# Fitting a helical minibinder to a bacterial dehydratase

The surface this binder covers is a patchwork of exposed loops and short stretches of strand, with aromatic side chains in the middle and several lysines and arginines around the rim. It belongs to a beta-hydroxyacyl-ACP dehydratase, an enzyme of bacterial fatty acid synthesis.

Target sequence: MRYLLVDRVTGWEAGRFMEGVKNVTLSEDFLEHHFPRFPVMPGSLLVEALAQLAGWLEGAGTGFKSWLLLERVRSVKYYGFALPGDQVALRVEAAGEEEGLRLFKGVAAVEGKRRAVADFAARAVALADYEDPEEQRARFRVLRREAPFPEAMQ

The starting binder has 67 residues and meets the target with its second and third helices: GMSEEEILEYAEELARRAAEDLDKFPETFEELVEVLQENGASYEKKRKYLNIFQDLTEEFEEELKNQ

Backbone model:
């Protein structure tokens, strides 16, 4: 099952960091699998969202030649779940390399309070082996909208 | 049933408990969900108090790390 877990890219600097957003709605398919009495976005998907954001950082920074795949989670701490109606702020920051893997520190937060903090390692791959680079480039342009309401930019 | 003030006080108690052992956070989260449901809370009320609980858990855990 494939989820698209990054809805917007709100800031980035190649080789350093990327920030983004995941909006959690009541219609998300992953909500139905965890609490029949109250739907939540599970912590493991918060980490997956951070890994996807690192992939976007790598793709954007390399002209969509390279991508990152999550290899392992080195540590994770969960402070809670993301709930339907939440906007999750995502940030990943490059933290070096170890044993040929790219290291990242990731944070998922809601209204300034952390829900998950993860240190993870990812493997660089050729993007073309997994996706059409032109399609990923086009998707990135959509994710990088300046503001939610462009006519109200200031 | 419990008043909103009593629910908030209970949520704070649960957040202090969760902050001492985050591995048990899902259990304390479910305890609060059950109390909210037994008191007829709307979805929006449940979301409100659950987010307060999670915010307090993060705050209290940070306080404990600074001791």
């Amino acid at each position: 099952m494939r989820y698209l877990l990054v809805d917007r890219v709100t800031g980035w600097e190649a080789g350093r960091f990327m920030e983004g957003v995941k909006n959690v709605t009541l219609s998300e398919d992953f909500l139905e699998h965890h609490f029949p009495r109250f739907p939540v976005m599970p912590g493991s998907l918060l980490v997956e969202a951070l890994a996807q954001l690192a992939g976007w950082l790598e793709g954007a920074g390399t002209g969509f030649k390279s991508w990152l795949l999550l290899e392992r989670v080195r540590s994770v701490k969960y402070y809670g779940f993301a709930l339907p109606g939440d906007q999750v702020a995502l940030r990943v920051e490059a933290a070096g390399e170890e044993e040929g893997l790219r290291l990242f520190k990731g944070v998922a937060a809601v209204e300034g309070k952390r829900r998950a903090v993860a240190d993870f390692a990812a493997r660089a791959v050729a993007l073309a082996d997994y996706e059409d680079p032109e399609e990923q480039r086009a998707r990135f342009r959509v994710l990088r909208r300046e503001a939610p309401f462009p006519e109200a930019m200031q | 049933g419990m008043s909103e003030e009593e629910i908030l006080e209970y949520a704070e108690e649960l957040a202090r408990r969760a902050a001492e052992d985050l591995d048990k956070f899902p259990e304390t989260f479910e305890e609060l969900v059950e109390v909210l449901q037994e008191n007829g809370a709307s979805y929006e009320k449940k979301r409100k108090y659950l987010n307060i609980f999670q915010d307090l858990t993060e705050e209290f855990e940070e306080e404990l790390k600074n001791q």

Every structure and outcome here is computed by a model, and none is measured. Each design applies a few swaps, always in the binder, to the running best and is compared with it.

## The aromatic loop and its charged rim

Design 1 makes the swaps F25L/Q37D, and by the model it is far more likely to bind. On helix 2, F25 lies against the target's Y79, G80 and F81, while the smaller leucine fits along Y78, Y79 and G80. The binder's D37 forms a salt bridge with the target's R37, which the glutamine only grazed. Shape, charge or both could explain the gain, and this becomes the running best.

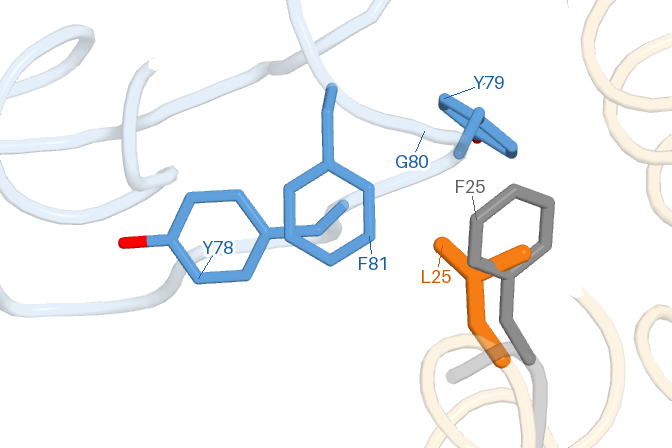
F25L beside the target's Y78, Y79, G80 and F81, with the old side chain gray, the new one orange and target residues blue. Here and below, any dashes link polar atoms that lie close in one sampled model; a bond that most other predictions lack is treated as absent in the text.

Design 2, F29L/Y43M/E62D/K65D, is much less likely to bind, the model says. Leucine 29 touches the target's F35 and F81 but gives up V40 and L83, and methionine 43 loses the tyrosine's hydrogen bond to the target's P84 backbone. D62 keeps a salt bridge to the target's R114, and D65 gains one to K77, so the lost aromatic rings are the likelier culprits.

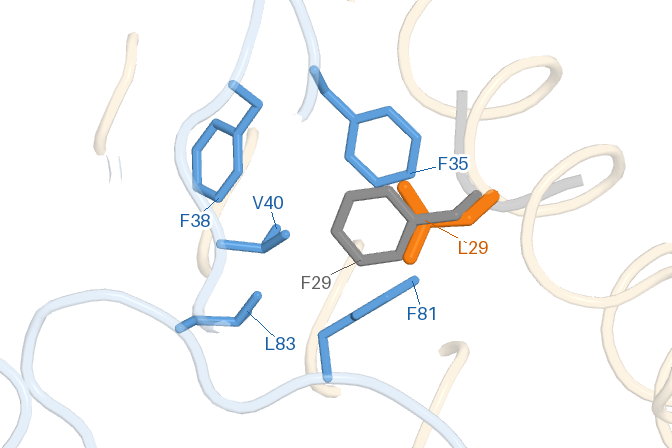
F29L with the target's F35, F38, V40, F81 and L83.

With T57V/K65D, the model finds design 3 more likely to bind. Valine replaces threonine's hydroxyl with a methyl and settles against the target's Y79, previously almost out of reach. At the end of helix 3, a lysine uncomfortably near the target's K77 becomes an aspartate that pairs with it. Both swaps make chemical sense, and both carry forward.

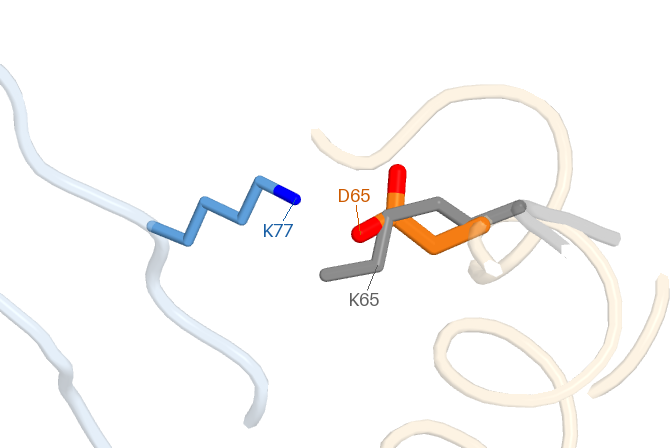
K65D next to the target's K77.

## The polar middle of helix 3

Design 4 tries D37Q/N51W and comes out less likely to bind, by the model. The binder's N51 hydrogen bonds to the target's D86 and R115, whereas tryptophan just rests against E111. The binder's Y43 also loses its backbone bond. Since D37 only brushes the target's R37 in the running best, the missing polar bonds on helix 3 probably matter more.

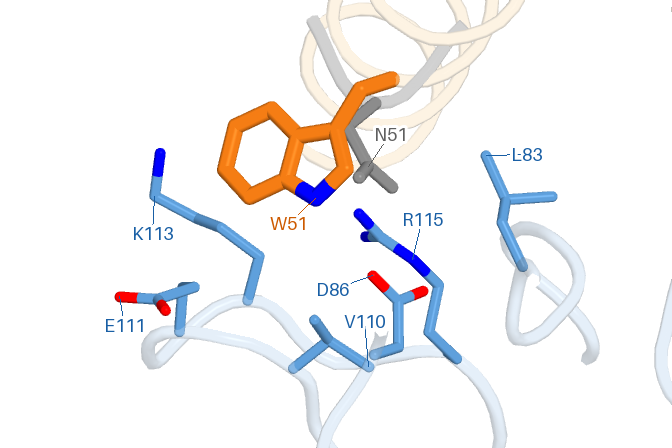
N51W among the target's L83, D86, E111, K113 and R115.

N51H/Q54K leaves design 5 far less likely to bind in the model, which cannot place it with confidence. The swaps remove N51 and also Q54, which hydrogen bonds to the target's F81 backbone and lies against G80, F81 and R115. A lysine so near R115 might be repelled, but there is no reliable structure to check.

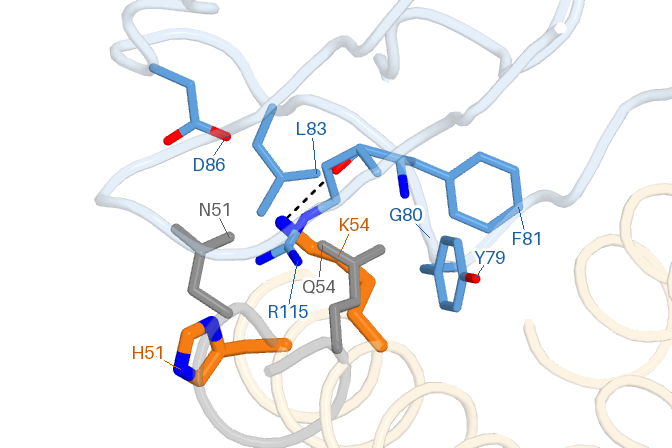
Q54K and N51H near the target's G80, F81, D86 and R115.

## The strand edge and the basic patch

The model rates design 6, L22Q/K45E/I52E/E62D, less likely to bind. Glutamine 22 trades leucine's contact with the target's K77 and Y79 for hydrogen bonds to the V76 and Y78 backbone. D62 still pairs with the target's R114, and positions 45 and 52 have no lasting contact. The binder's R47 does slip off the target's G85, but the contacts don't single out a cause.

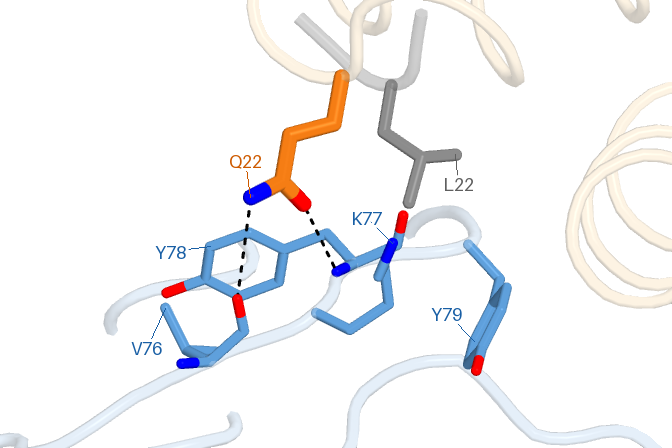
L22Q alongside the target's V76, K77, Y78 and Y79.

Design 7 carries L22M/F29V/Y43W and is far less likely to bind, with no placement the model trusts. Valine is probably too short to span the target's F35, V40, F81 and L83 as F29 does. Tryptophan is bulkier than Y43 and lacks its hydroxyl, while methionine's effect at the strand edge is unknown.

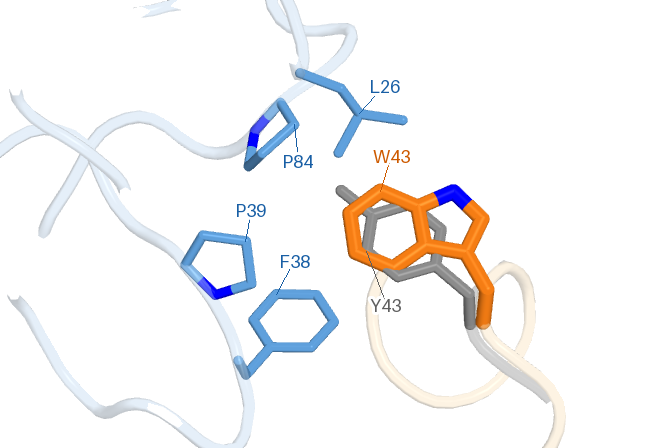
Y43W with the target's L26, F38, P39 and P84.

For design 8, V57W/E61W, the model again predicts a far lower likelihood of binding and no dependable pose. Both original residues touch the target's Y79, and E61 also hydrogen bonds to it and pairs with K77. Two large rings a helical turn apart may simply crowd the tyrosine.

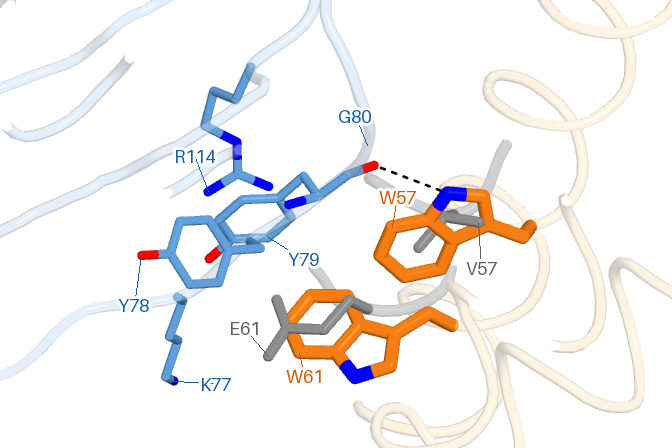
V57W and E61W around the target's K77, Y79 and R114.

Design 9 combines L22W/R47T/N51H/E58I, which makes it much less likely to bind, by the model. Threonine 47 cannot match arginine's reach to the target's D86 or the backbone of P84 and G85. Isoleucine 58 still touches the target's Y79 and R114, but without a salt bridge, and histidine 51 bonds to D86 but not R115. Tryptophan 22 lies along the target's K77 to Y79, while the binder's L25 and V57 lose contacts. Any of these losses could contribute.

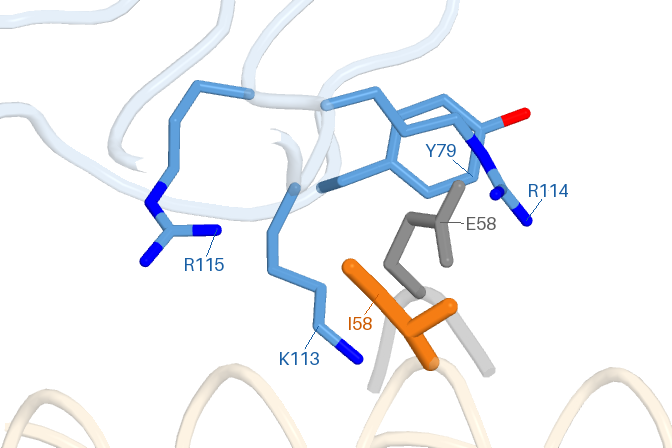
E58I with the target's Y79, K113, R114 and R115.

In design 10 the swaps are D55N/E61K/D65E, and the model considers binding far less likely. Neither lysine 61 nor glutamate 65 holds on to the target's K77. The whole binder shifts, taking position 55 from the target's K113 and R115 over to Y78 and pulling L22 off the strand. A positive charge facing K77 is a plausible trigger.

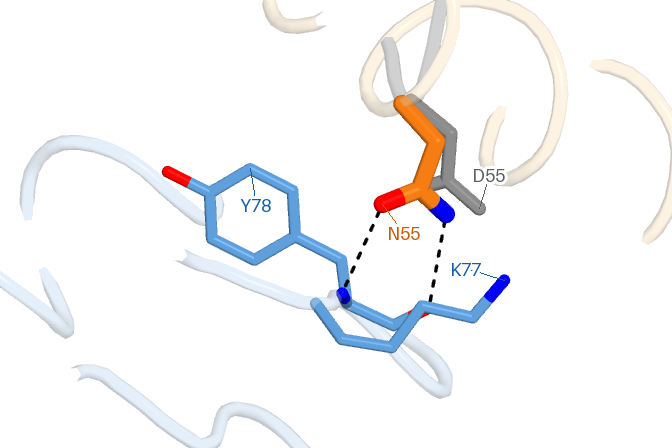
D55N near the target's K77 and Y78, with the old binder laid onto the new pose.

L22I/D55P gives design 11, far less likely to bind and without a convincing pose in the model. Proline removes the salt bridge to the target's R115 and, having no backbone NH, probably disrupts helix 3. Isoleucine changes the shape facing the target's K77 and Y79, though its share can't be separated.

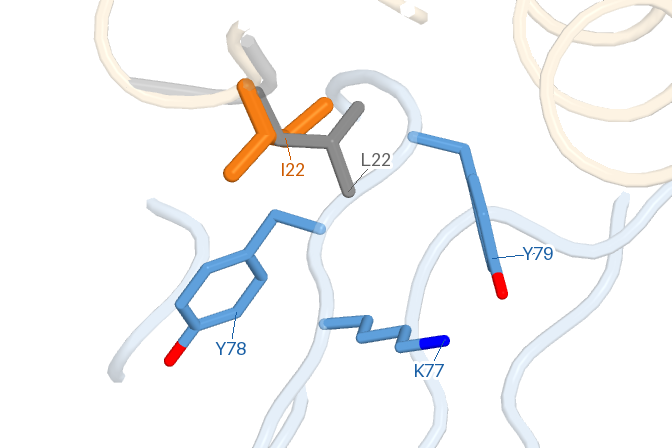
L22I by the target's K77, Y78 and Y79, with the variant laid onto the earlier design's pose.

Design 12, L22Q/D55N/E61S, is more likely to bind, according to the model. Glutamine's amide again hydrogen bonds to the target's V76 and Y78 backbone, a natural match for an exposed strand edge. N55 holds the target's R115 with a hydrogen bond in place of a salt bridge, and serine 61 stays against Y79 while giving up K77. All three join the running best. L22Q and D55N each appeared in a losing design, so their value may depend on the accompanying swaps.

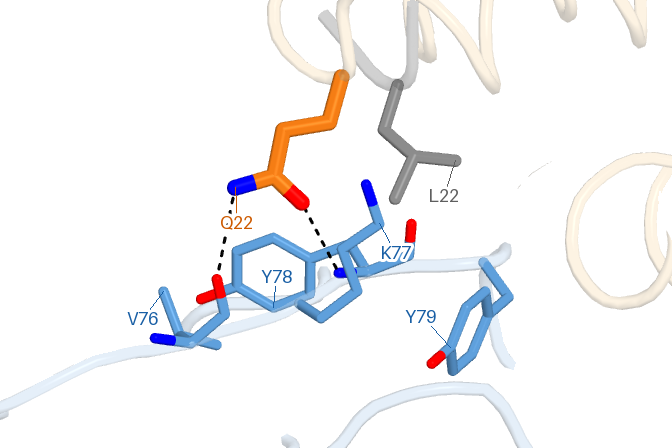
L22Q facing the target's strand residues V76, K77 and Y78, and nearby Y79.

## Between the target's F81 and its arginines

Q54Y/E58N makes design 13 far less likely to bind in the model's view. The binder loses Q54's bond to the target's F81 backbone and E58's hold on R114. It slides to a new position, with tyrosine 54 bonding to the backbone of the target's G43 and asparagine 58 to that of Y78, and Q22 leaves the strand edge. The original pair may help keep helix 3 in register.

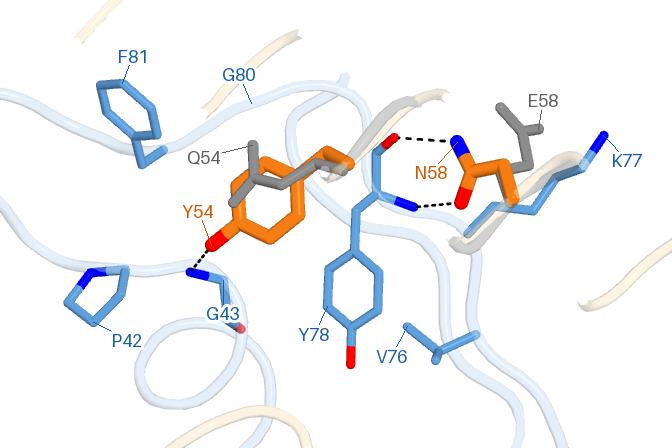
Q54Y and E58N with the target's G43, K77, Y78, G80 and F81, the old binder laid onto the new pose.

Design 14 brings E34D/V35F/N55D/E62D and is about as likely to bind as the running best, by the model, so it is not kept. D34 and D55 gain salt bridges to the target's R37 and R115. D62 keeps the target's R114 but loses a hydrogen bond to Y79, and position 35 stays out of contact. Extra salt bridges need not help, perhaps because exposed charges are already well solvated.

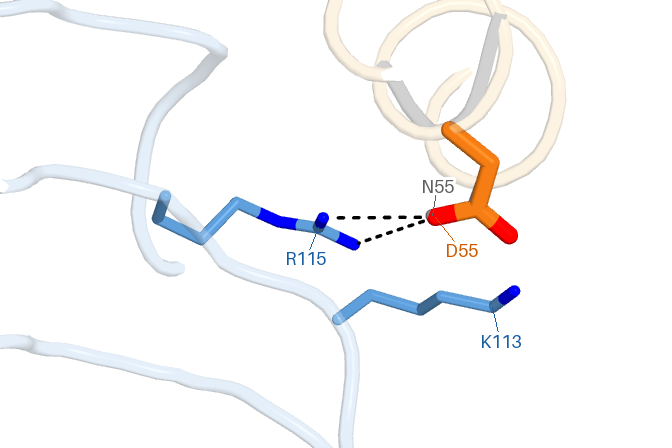
N55D beside the target's K113 and R115.

The model judges design 15, E30A/Q54R/S61I, much less likely to bind. Arginine 54 keeps the bond to the target's F81 backbone and reaches D86, but brings its positive charge close to R115. Alanine 30 touches the target's F35 and P36, and isoleucine 61 still meets Y79. Repulsion at position 54 would fit the earlier lysine result, though neither swap is tested alone.

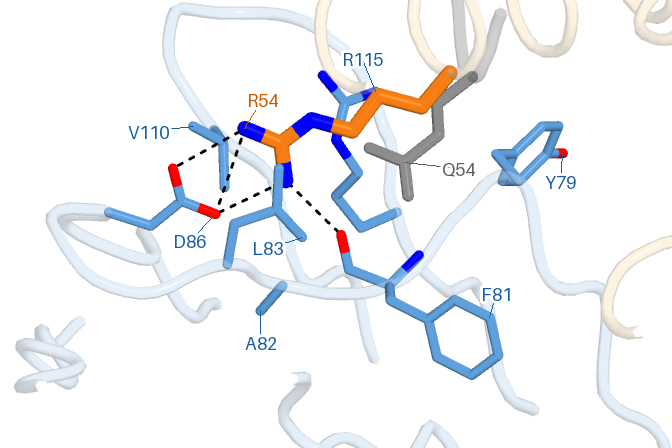
Q54R among the target's F81, L83, D86 and R115.

## The target's F38 loop

With K46D/L50R, design 16 is far less likely to bind, by the model. Both original side chains lie against the target's F38. The short aspartate loses touch, and although arginine reaches F38 and L83, it puts a charge on a greasy patch. Helix 2 also loses contacts, including F29's with the target's L83.

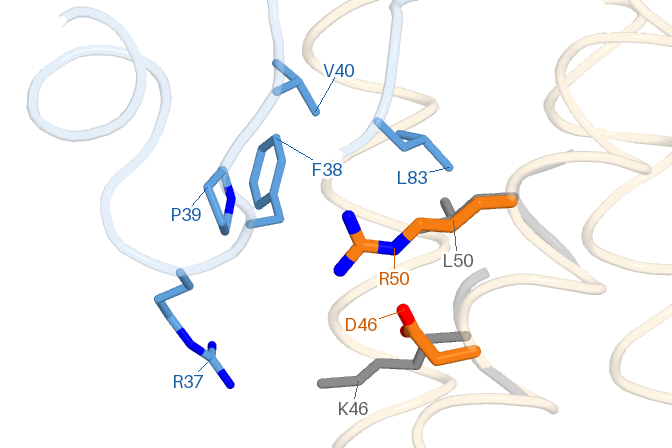
L50R and K46D with the target's R37, F38, V40 and L83.

Design 17 introduces E13S/V33D/K45E/E62D, and the model finds it more likely to bind. Where valine only leaned on the target's R37 and F38, aspartate 33 stays against F38 and hydrogen bonds to its backbone. D62 retains the target's R114, and positions 13 and 45 make no lasting contact. The new backbone bond is an appealing explanation, though the added negative charge could also suit this basic surface. All four swaps are kept.

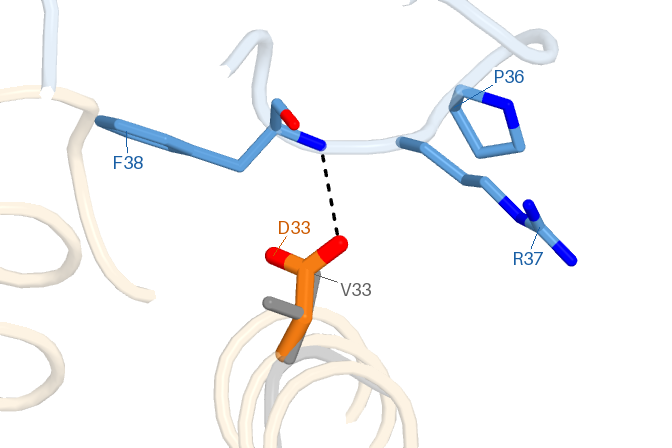
V33D at the target's P36, R37 and F38.

## What this surface asks of a binder

Design 17 is the best overall, and by the model it is far more likely to bind than the start, with a confidently predicted interface.

Final sequence: GMSEEEILEYAESLARRAAEDQDKLPETFEELDEVLDENGASYEEKRKYLNIFQNLVEEFSDELDNQ

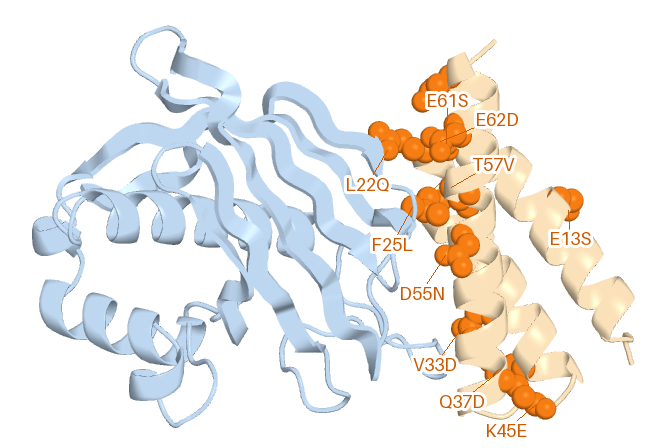
The final complex, with the target pale blue, the binder pale orange and side chains that differ from the start as orange spheres.

Because swaps arrive in groups, the lessons for single positions are inferences. The predictions favor a hydrophobic center: the binder's L25 along the target's Y78 to F81, F29 over V40, F81 and L83, and compact V57 against Y79. The binder's Y43, K46 and L50 together cover the target's F38.

Around that center, they favor polar side chains that reach exposed target backbone: Q22 to V76 and Y78, D33 to F38, R47 to P84 and G85, and Q54 to F81. The target's basic rim suits amides and acids, with the binder's N51 and N55 at R115, E58 and D62 at R114, and D65 at K77. Its acidic D86 pairs with the binder's R47.

The predictions argue against positive charge at binder positions 54 and 61, tryptophans crowding the target's Y79, and proline in helix 3. They also disfavor shrinking F29 or R47, and replacing N51, Q54 or E58 with side chains that give up their polar contacts.